Changes to an antibody Fv against a secreted Sphingomonadales protein

The target is a secreted protein from Sphingomonadales, or possibly one domain of it. Its sequence is: MSRAMNLALPEAEVKQICLSQGVSISAIEPLHSGGTRLICTTPAGAEEMRLRLRSHIIDGAVTRHRFYRPPGAQGGY

The site spans helices, loops and a short stretch of strand. The binder is an antibody Fv, which starts as: VH: QVQLQESGPGLVKPSETLSLTCTVSGFSVSDYFNHWVRQAPGKGLEWLGVIWGNGDTRYNTPFTSRLTISVDTSKNQFSLKLSSVTAADTAVYYCARGDSKVPDHWGQGTLVTVSS VL: EIVLTQSPDFQSVTPKEKVTITCRASQSVFIFLHWYQQKPDQSPKLLIKHISTSMSGIPSRFSGSGSGTDFTLTINSLEAEDAATYYCQQTDSNPITFGQGTKLEIK

A model of the two together, with the target as the first chain:
């Protein structure tokens, strides 16, 4: 189970929500294309945050300036 | 200073395409979530959709077949096209930005009337 | 789709009175409930984000509270400039939805 998710929320809000829910953060950074990438310390913490933040998850391909989506890939979802 | 300004025709004939542009200043459209929201006369607010990043979009379900939101980063603009309009699409249309799905800065709005 | 039902639809109020507006969600929206003010002929203005976090520049007389499905916007000492329509908004589930609005007028 992945510990990472991309969120349509600003970094400060993601941090505050994780703190209020007792979920430890391994890494957090702004996305190049807007929003925030969150990596939780544990898979269980990530699962809780995915459920709570479900409508803010950026599904499919996102642009991080360190990643490349292959040409012709189906819509990245 | 953050500013957003809607522009486009105020009168659109039924079955045609409603087209609006939001010109922004004080921020880059590529750094924020850029929203369209409308308000029928005397009615409440209705979220239409959002565009962010390099053109990623999310549309309100009833509009997925008729709505296109696009961005032009070179002009610092984002746009709305709503096809096959009817009188039910008569509304004030707002553009807005947010750092999330919550719009926090709004344009002044522009009334679009759908009438023959 | 989450329906937000506001109460009252309309209230005529006297300055300096305390005003309470409620918003009830058809299912839990966690913390993702927000409040907007819309003055006549103006665009909406975000007042409060995430139940109770006031936006910068919002007068302290505005406060939000609640949890789960029941939420309240309070204006502790109404001023004449507060005559407006107030909307709640949820962002917990797609599509994003707004309440039907509560119109406040000054007596």

Residues are numbered sequentially along each chain, not by an antibody scheme. The light chain mainly faces the target's helical residues E13, I17, Q21 and R52 to H56, while the heavy chain meets target A8 to P10, S33 to G35, S55 and I58. None of these antibodies has been made or tested, so every structure and binding effect is a prediction. Each mutant is compared with the reference, the best design so far.

Q: Heavy-chain D56, in CDR-H2, only grazes target A61. Does D56->E reduce binding to the target?

A: No, it is predicted to increase it, and this mutant becomes the reference. E56 rests against target I58 and D59 and hydrogen-bonds to the backbone of D59 and G60. Its extra reach probably outweighs the like charge of D59. Elsewhere, heavy-chain R58 gains a salt bridge to target D59, while heavy-chain G53 loses its backbone hydrogen bond to target S33.

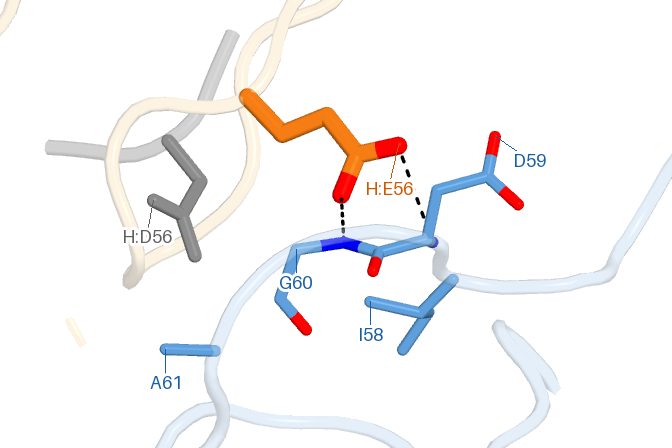
Heavy-chain D56->E, with the old side chain gray, the new one orange, and target I58, D59, G60 and A61 blue. Dashes in these pictures mark polar contacts in a single prediction; the text follows the consensus of the predictions, so the two can differ.

Q: Heavy-chain F33, in CDR-H1, lies against target A8, G34, G35 and I58. Does F33->L raise, lower or preserve binding?

A: It lowers predicted binding sharply, and the reference stays. The mutant cannot be placed reliably on the target. Leucine probably cannot cover this glycine-lined surface as a flat ring does.

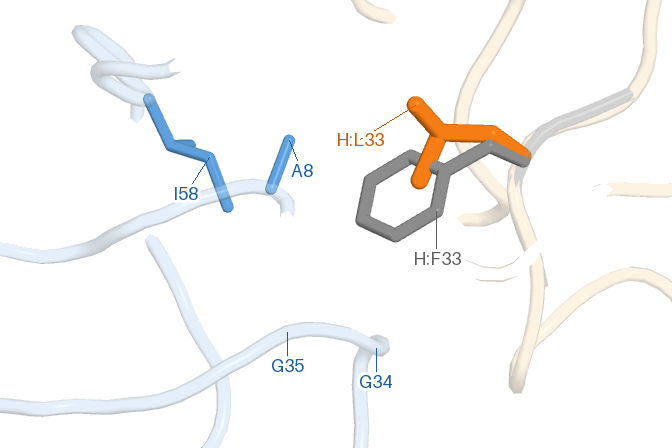
Heavy-chain F33->L laid onto the earlier design's pose, with target A8, G34, G35 and I58.

Q: Light-chain D92, in CDR-L3, forms a salt bridge with target R54 and a backbone hydrogen bond to S55. Does D92->H strengthen or weaken the complex?

A: It greatly weakens the modelled complex and is dropped. No dependable binding arrangement emerges, plausibly because histidine offers target R54 no negative charge.

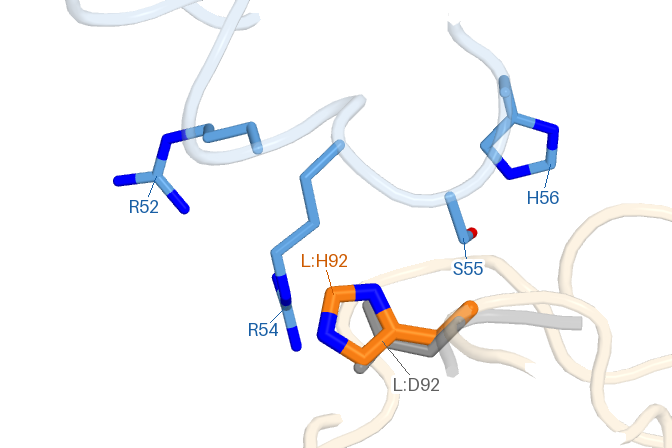
Light-chain D92->H laid onto the earlier design's pose, with target R52, R54, S55 and H56.

Q: Light-chain S93, in CDR-L3, hydrogen-bonds to target R54. What outcome would you predict for S93->E on complex formation?

A: It is predicted to leave complex formation about the same, so serine stays. E93 makes a salt bridge with target R54, which may add little because light-chain D92 already pairs with that arginine.

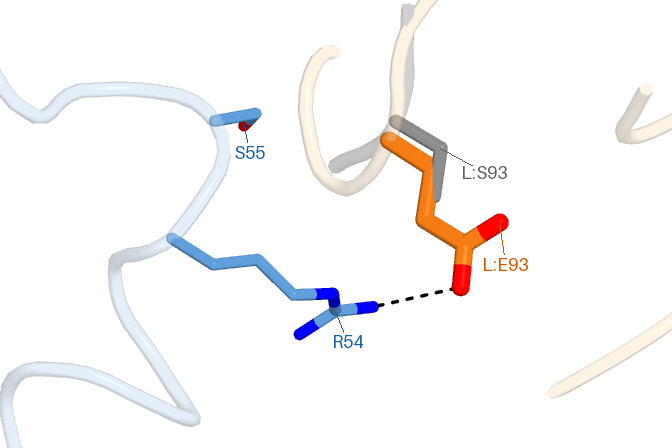
Light-chain S93->E, with target R54 and S55.

Q: Light-chain K49, a framework residue, leans on target E13 and forms a salt bridge with it. Would K49->Y hurt how this binder sticks?

A: Yes, it's predicted to hurt badly, and lysine is kept. The mutant's placement is uncertain. Tyrosine presumably leaves target E13 without its positive partner.

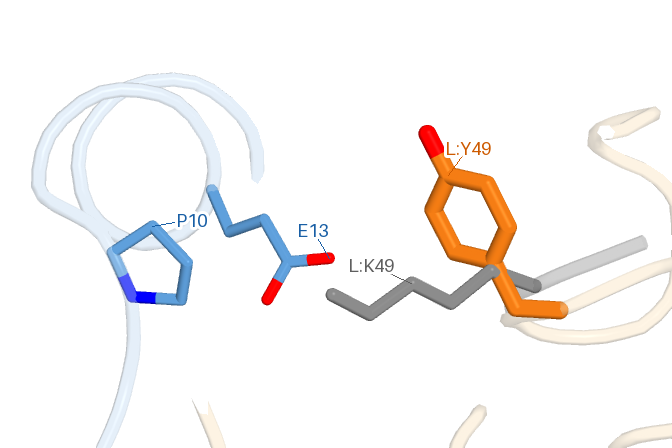
Light-chain K49->Y, with target P10 and E13.

Q: Heavy-chain G53, in CDR-H2, now just brushes target S33. Could you say whether G53->D is a favourable change for binding?

A: It is predicted to be neutral and is not carried forward. D53 forms a salt bridge with target R3, but the antibody sits differently, so the new pairing may be offset elsewhere.

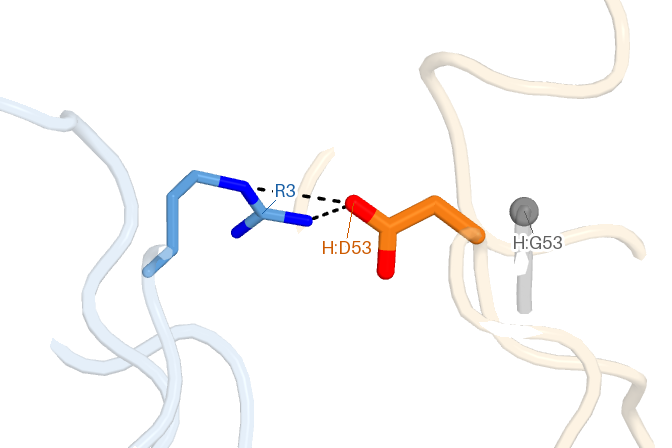
Heavy-chain G53->D, with the old binder laid onto the new pose beside target R3.

Q: Heavy-chain D99, in CDR-H3, presses against target P10, close to the like charge of target E13. Does D99->T reduce binding?

A: Yes, it reduces predicted binding severely, and aspartate stays. The mutant finds no convincing position. Removing a repulsion might seem helpful, and the contacts do not explain the loss. Perhaps aspartate helps shape the loop.

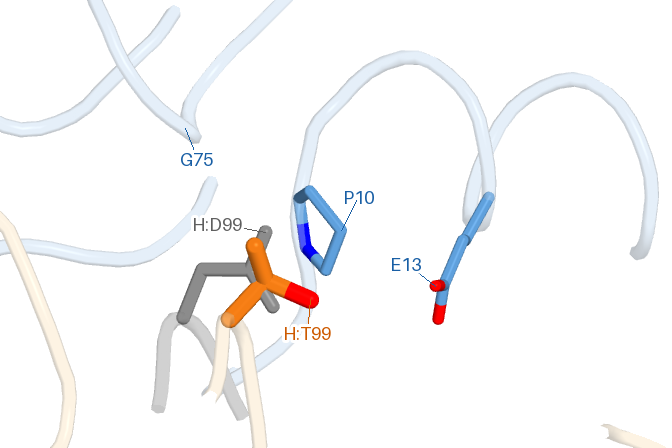
Heavy-chain D99->T, with target P10, E13 and G75.

Q: Heavy-chain D31, in CDR-H1, makes glancing contact with target H32, S33 and G34. Does D31->S raise, lower or preserve binding?

A: It raises predicted binding greatly, and the mutant, which also carries heavy-chain E56, becomes the reference. S31 hydrogen-bonds to the backbone of target H32. The gain may owe more to removing an acid, which is costly to strip of water and may repel backbone oxygens.

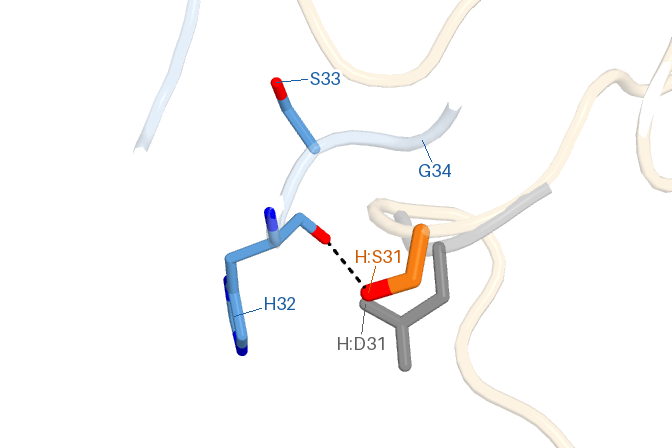
Heavy-chain D31->S, with target H32, S33 and G34.

Q: Heavy-chain S31 now bonds to the backbone of target H32. Does S31->K strengthen or weaken the complex?

A: It does neither in the prediction, so serine stays. K31 merely skims target H32, S33 and G34. Since lysine does about as well without the hydrogen bond, the earlier gain probably comes mostly from losing aspartate.

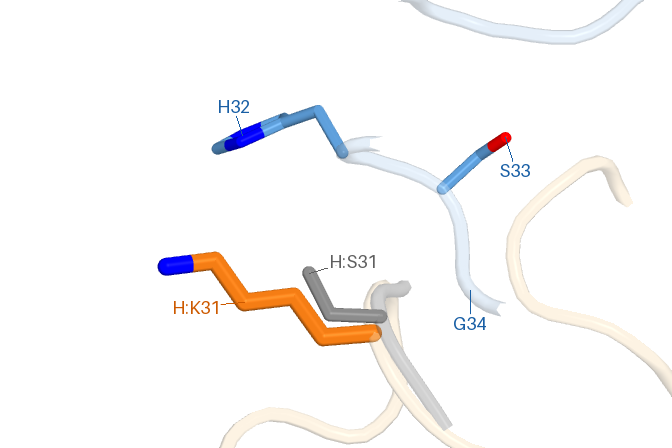
Heavy-chain S31->K, with target H32, S33 and G34.

Q: Heavy-chain S100, in CDR-H3, sits against target L9. What outcome would you predict for S100->A on complex formation?

A: Complex formation is predicted to be strongly disfavoured, and the change is dropped. A100 touches both target L9 and P10, so the contacts do not account for this. The serine hydroxyl may help hold the loop in place.

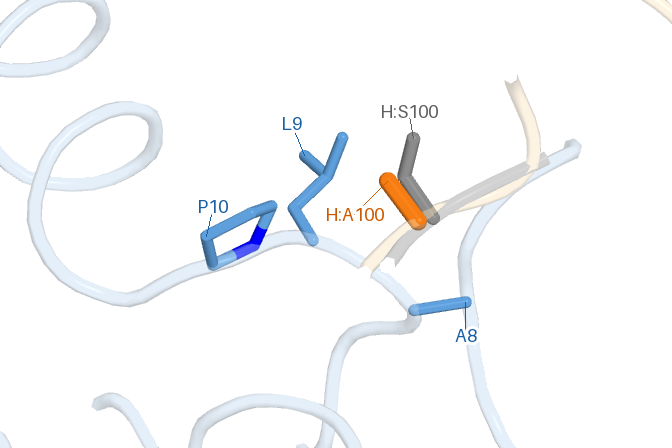
Heavy-chain S100->A, with target A8, L9 and P10.

Q: Heavy-chain W52, in CDR-H2, touches target I58 in the starting design but has no consistent target contact in the reference. Would W52->F hurt how this binder sticks?

A: No, it's expected to help, actually, and F52 joins heavy-chain E56 and S31 in the new reference. It nestles against target I58, suggesting that the smaller ring fits better beside this hydrophobic side chain.

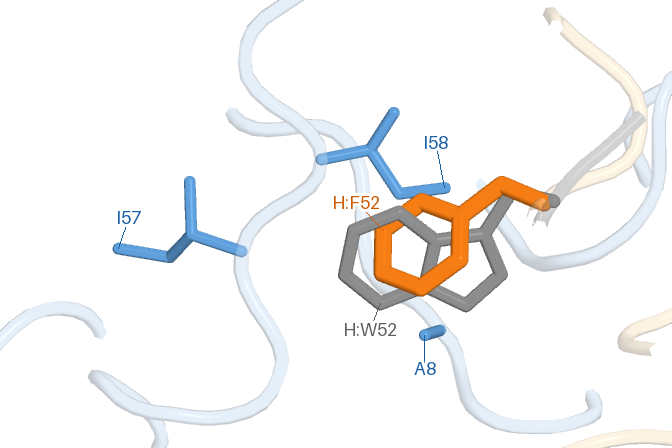
Heavy-chain W52->F, with target A8, I57 and I58.

Q: Heavy-chain R58, in CDR-H2, hydrogen-bonds to the backbone of target I57 and forms a salt bridge with target D59. Could you say whether R58->L is favourable for binding?

A: No, it is predicted to be unfavourable, and arginine stays. L58 keeps no regular contact with the target, and heavy-chain E56 stops resting on target I58. Arginine likely both grips this loop and offsets the neighbouring acids.

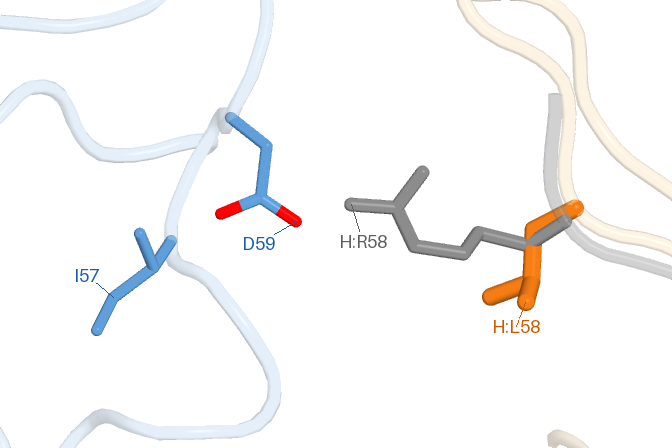
Heavy-chain R58->L, with target I57 and D59.

Q: Heavy-chain S30, in CDR-H1, only just reaches target H32 and S33. Does S30->Q reduce binding?

A: No, predicted binding holds, and the reference is unchanged. Q30 makes only faint contact with target H32, S33 and G34, so this position is probably too peripheral to matter much.

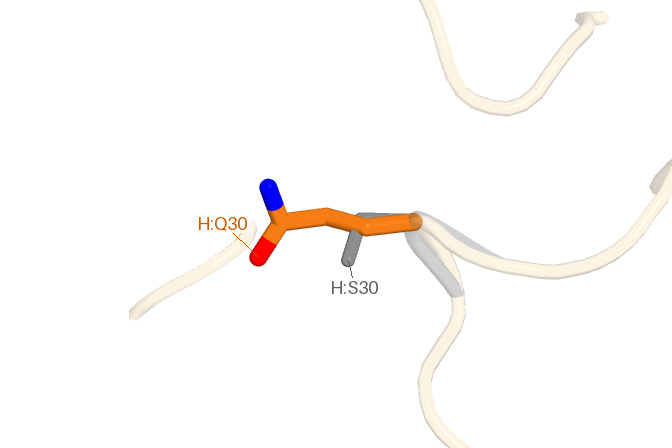
Heavy-chain S30->Q, with no target residue close enough to be drawn.

Q: Heavy-chain F33 still covers target A8, G34, G35 and I58. Does F33->P raise, lower or preserve binding?

A: It lowers predicted binding steeply, and phenylalanine is kept. As with leucine, no trustworthy placement results. Proline may also distort the backbone, but the shared loss points to the missing aromatic ring.

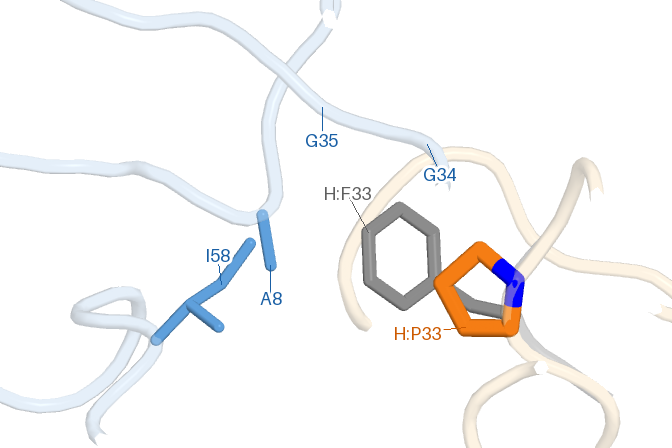
Heavy-chain F33->P laid onto the earlier design's pose, with target A8, G34, G35 and I58.

Q: Light-chain F30, in CDR-L1, lies across target I17, Q21 and R52. Does F30->S strengthen or weaken the complex?

A: It weakens the modelled complex greatly and is dropped. The antibody shifts, and S30 hydrogen-bonds to target R54. That bond apparently cannot replace a broad ring spread over the helical surface.

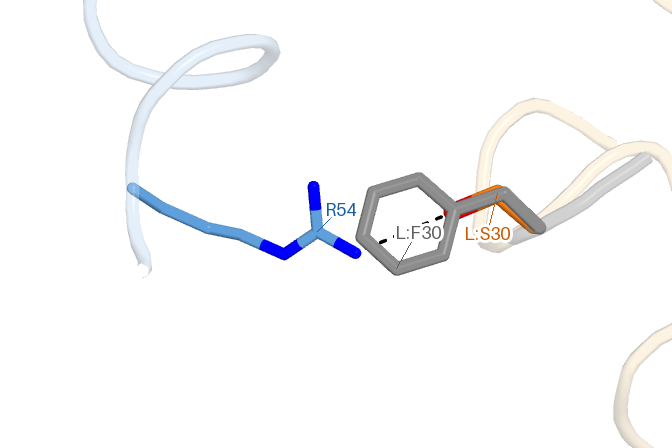
Light-chain F30->S, with the old binder laid onto the new pose beside target R54.

The best design overall carries heavy-chain D31->S, W52->F and D56->E, and is predicted to bind far better than the start. Its sequence is: VH: QVQLQESGPGLVKPSETLSLTCTVSGFSVSSYFNHWVRQAPGKGLEWLGVIFGNGETRYNTPFTSRLTISVDTSKNQFSLKLSSVTAADTAVYYCARGDSKVPDHWGQGTLVTVSS VL: EIVLTQSPDFQSVTPKEKVTITCRASQSVFIFLHWYQQKPDQSPKLLIKHISTSMSGIPSRFSGSGSGTDFTLTINSLEAEDAATYYCQQTDSNPITFGQGTKLEIK

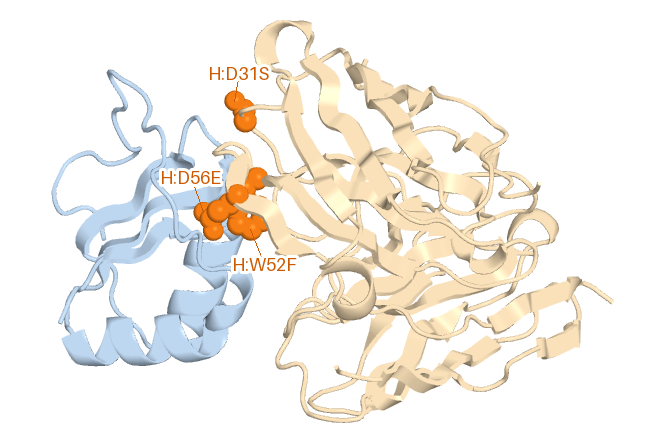
The whole final complex, with the target pale blue, the binder pale orange and the side chains that differ from the start as orange spheres.

Against this target, the predictions favour aromatic rings at the main packing positions: heavy-chain F33 over target A8, G34, G35 and I58, and light-chain F30 across target I17, Q21 and R52. At heavy-chain 52, beside target I58, they prefer phenylalanine to tryptophan.

They also favour opposite charges facing target E13, R54 and D59, supplied by light-chain K49, light-chain D92 and heavy-chain R58 respectively. Heavy-chain 56 does better with glutamate, long enough to reach the backbone of target D59 and G60, and heavy-chain 31 does better with serine or lysine than with aspartate.

Extra salt bridges from light-chain 93 or heavy-chain 53 bring no predicted gain, nor does glutamine at heavy-chain 30. The changes to avoid, on these predictions, are removing the packing rings, breaking the established charge pairs, and assuming from their modest contacts that heavy-chain D99 and S100 are safe to replace.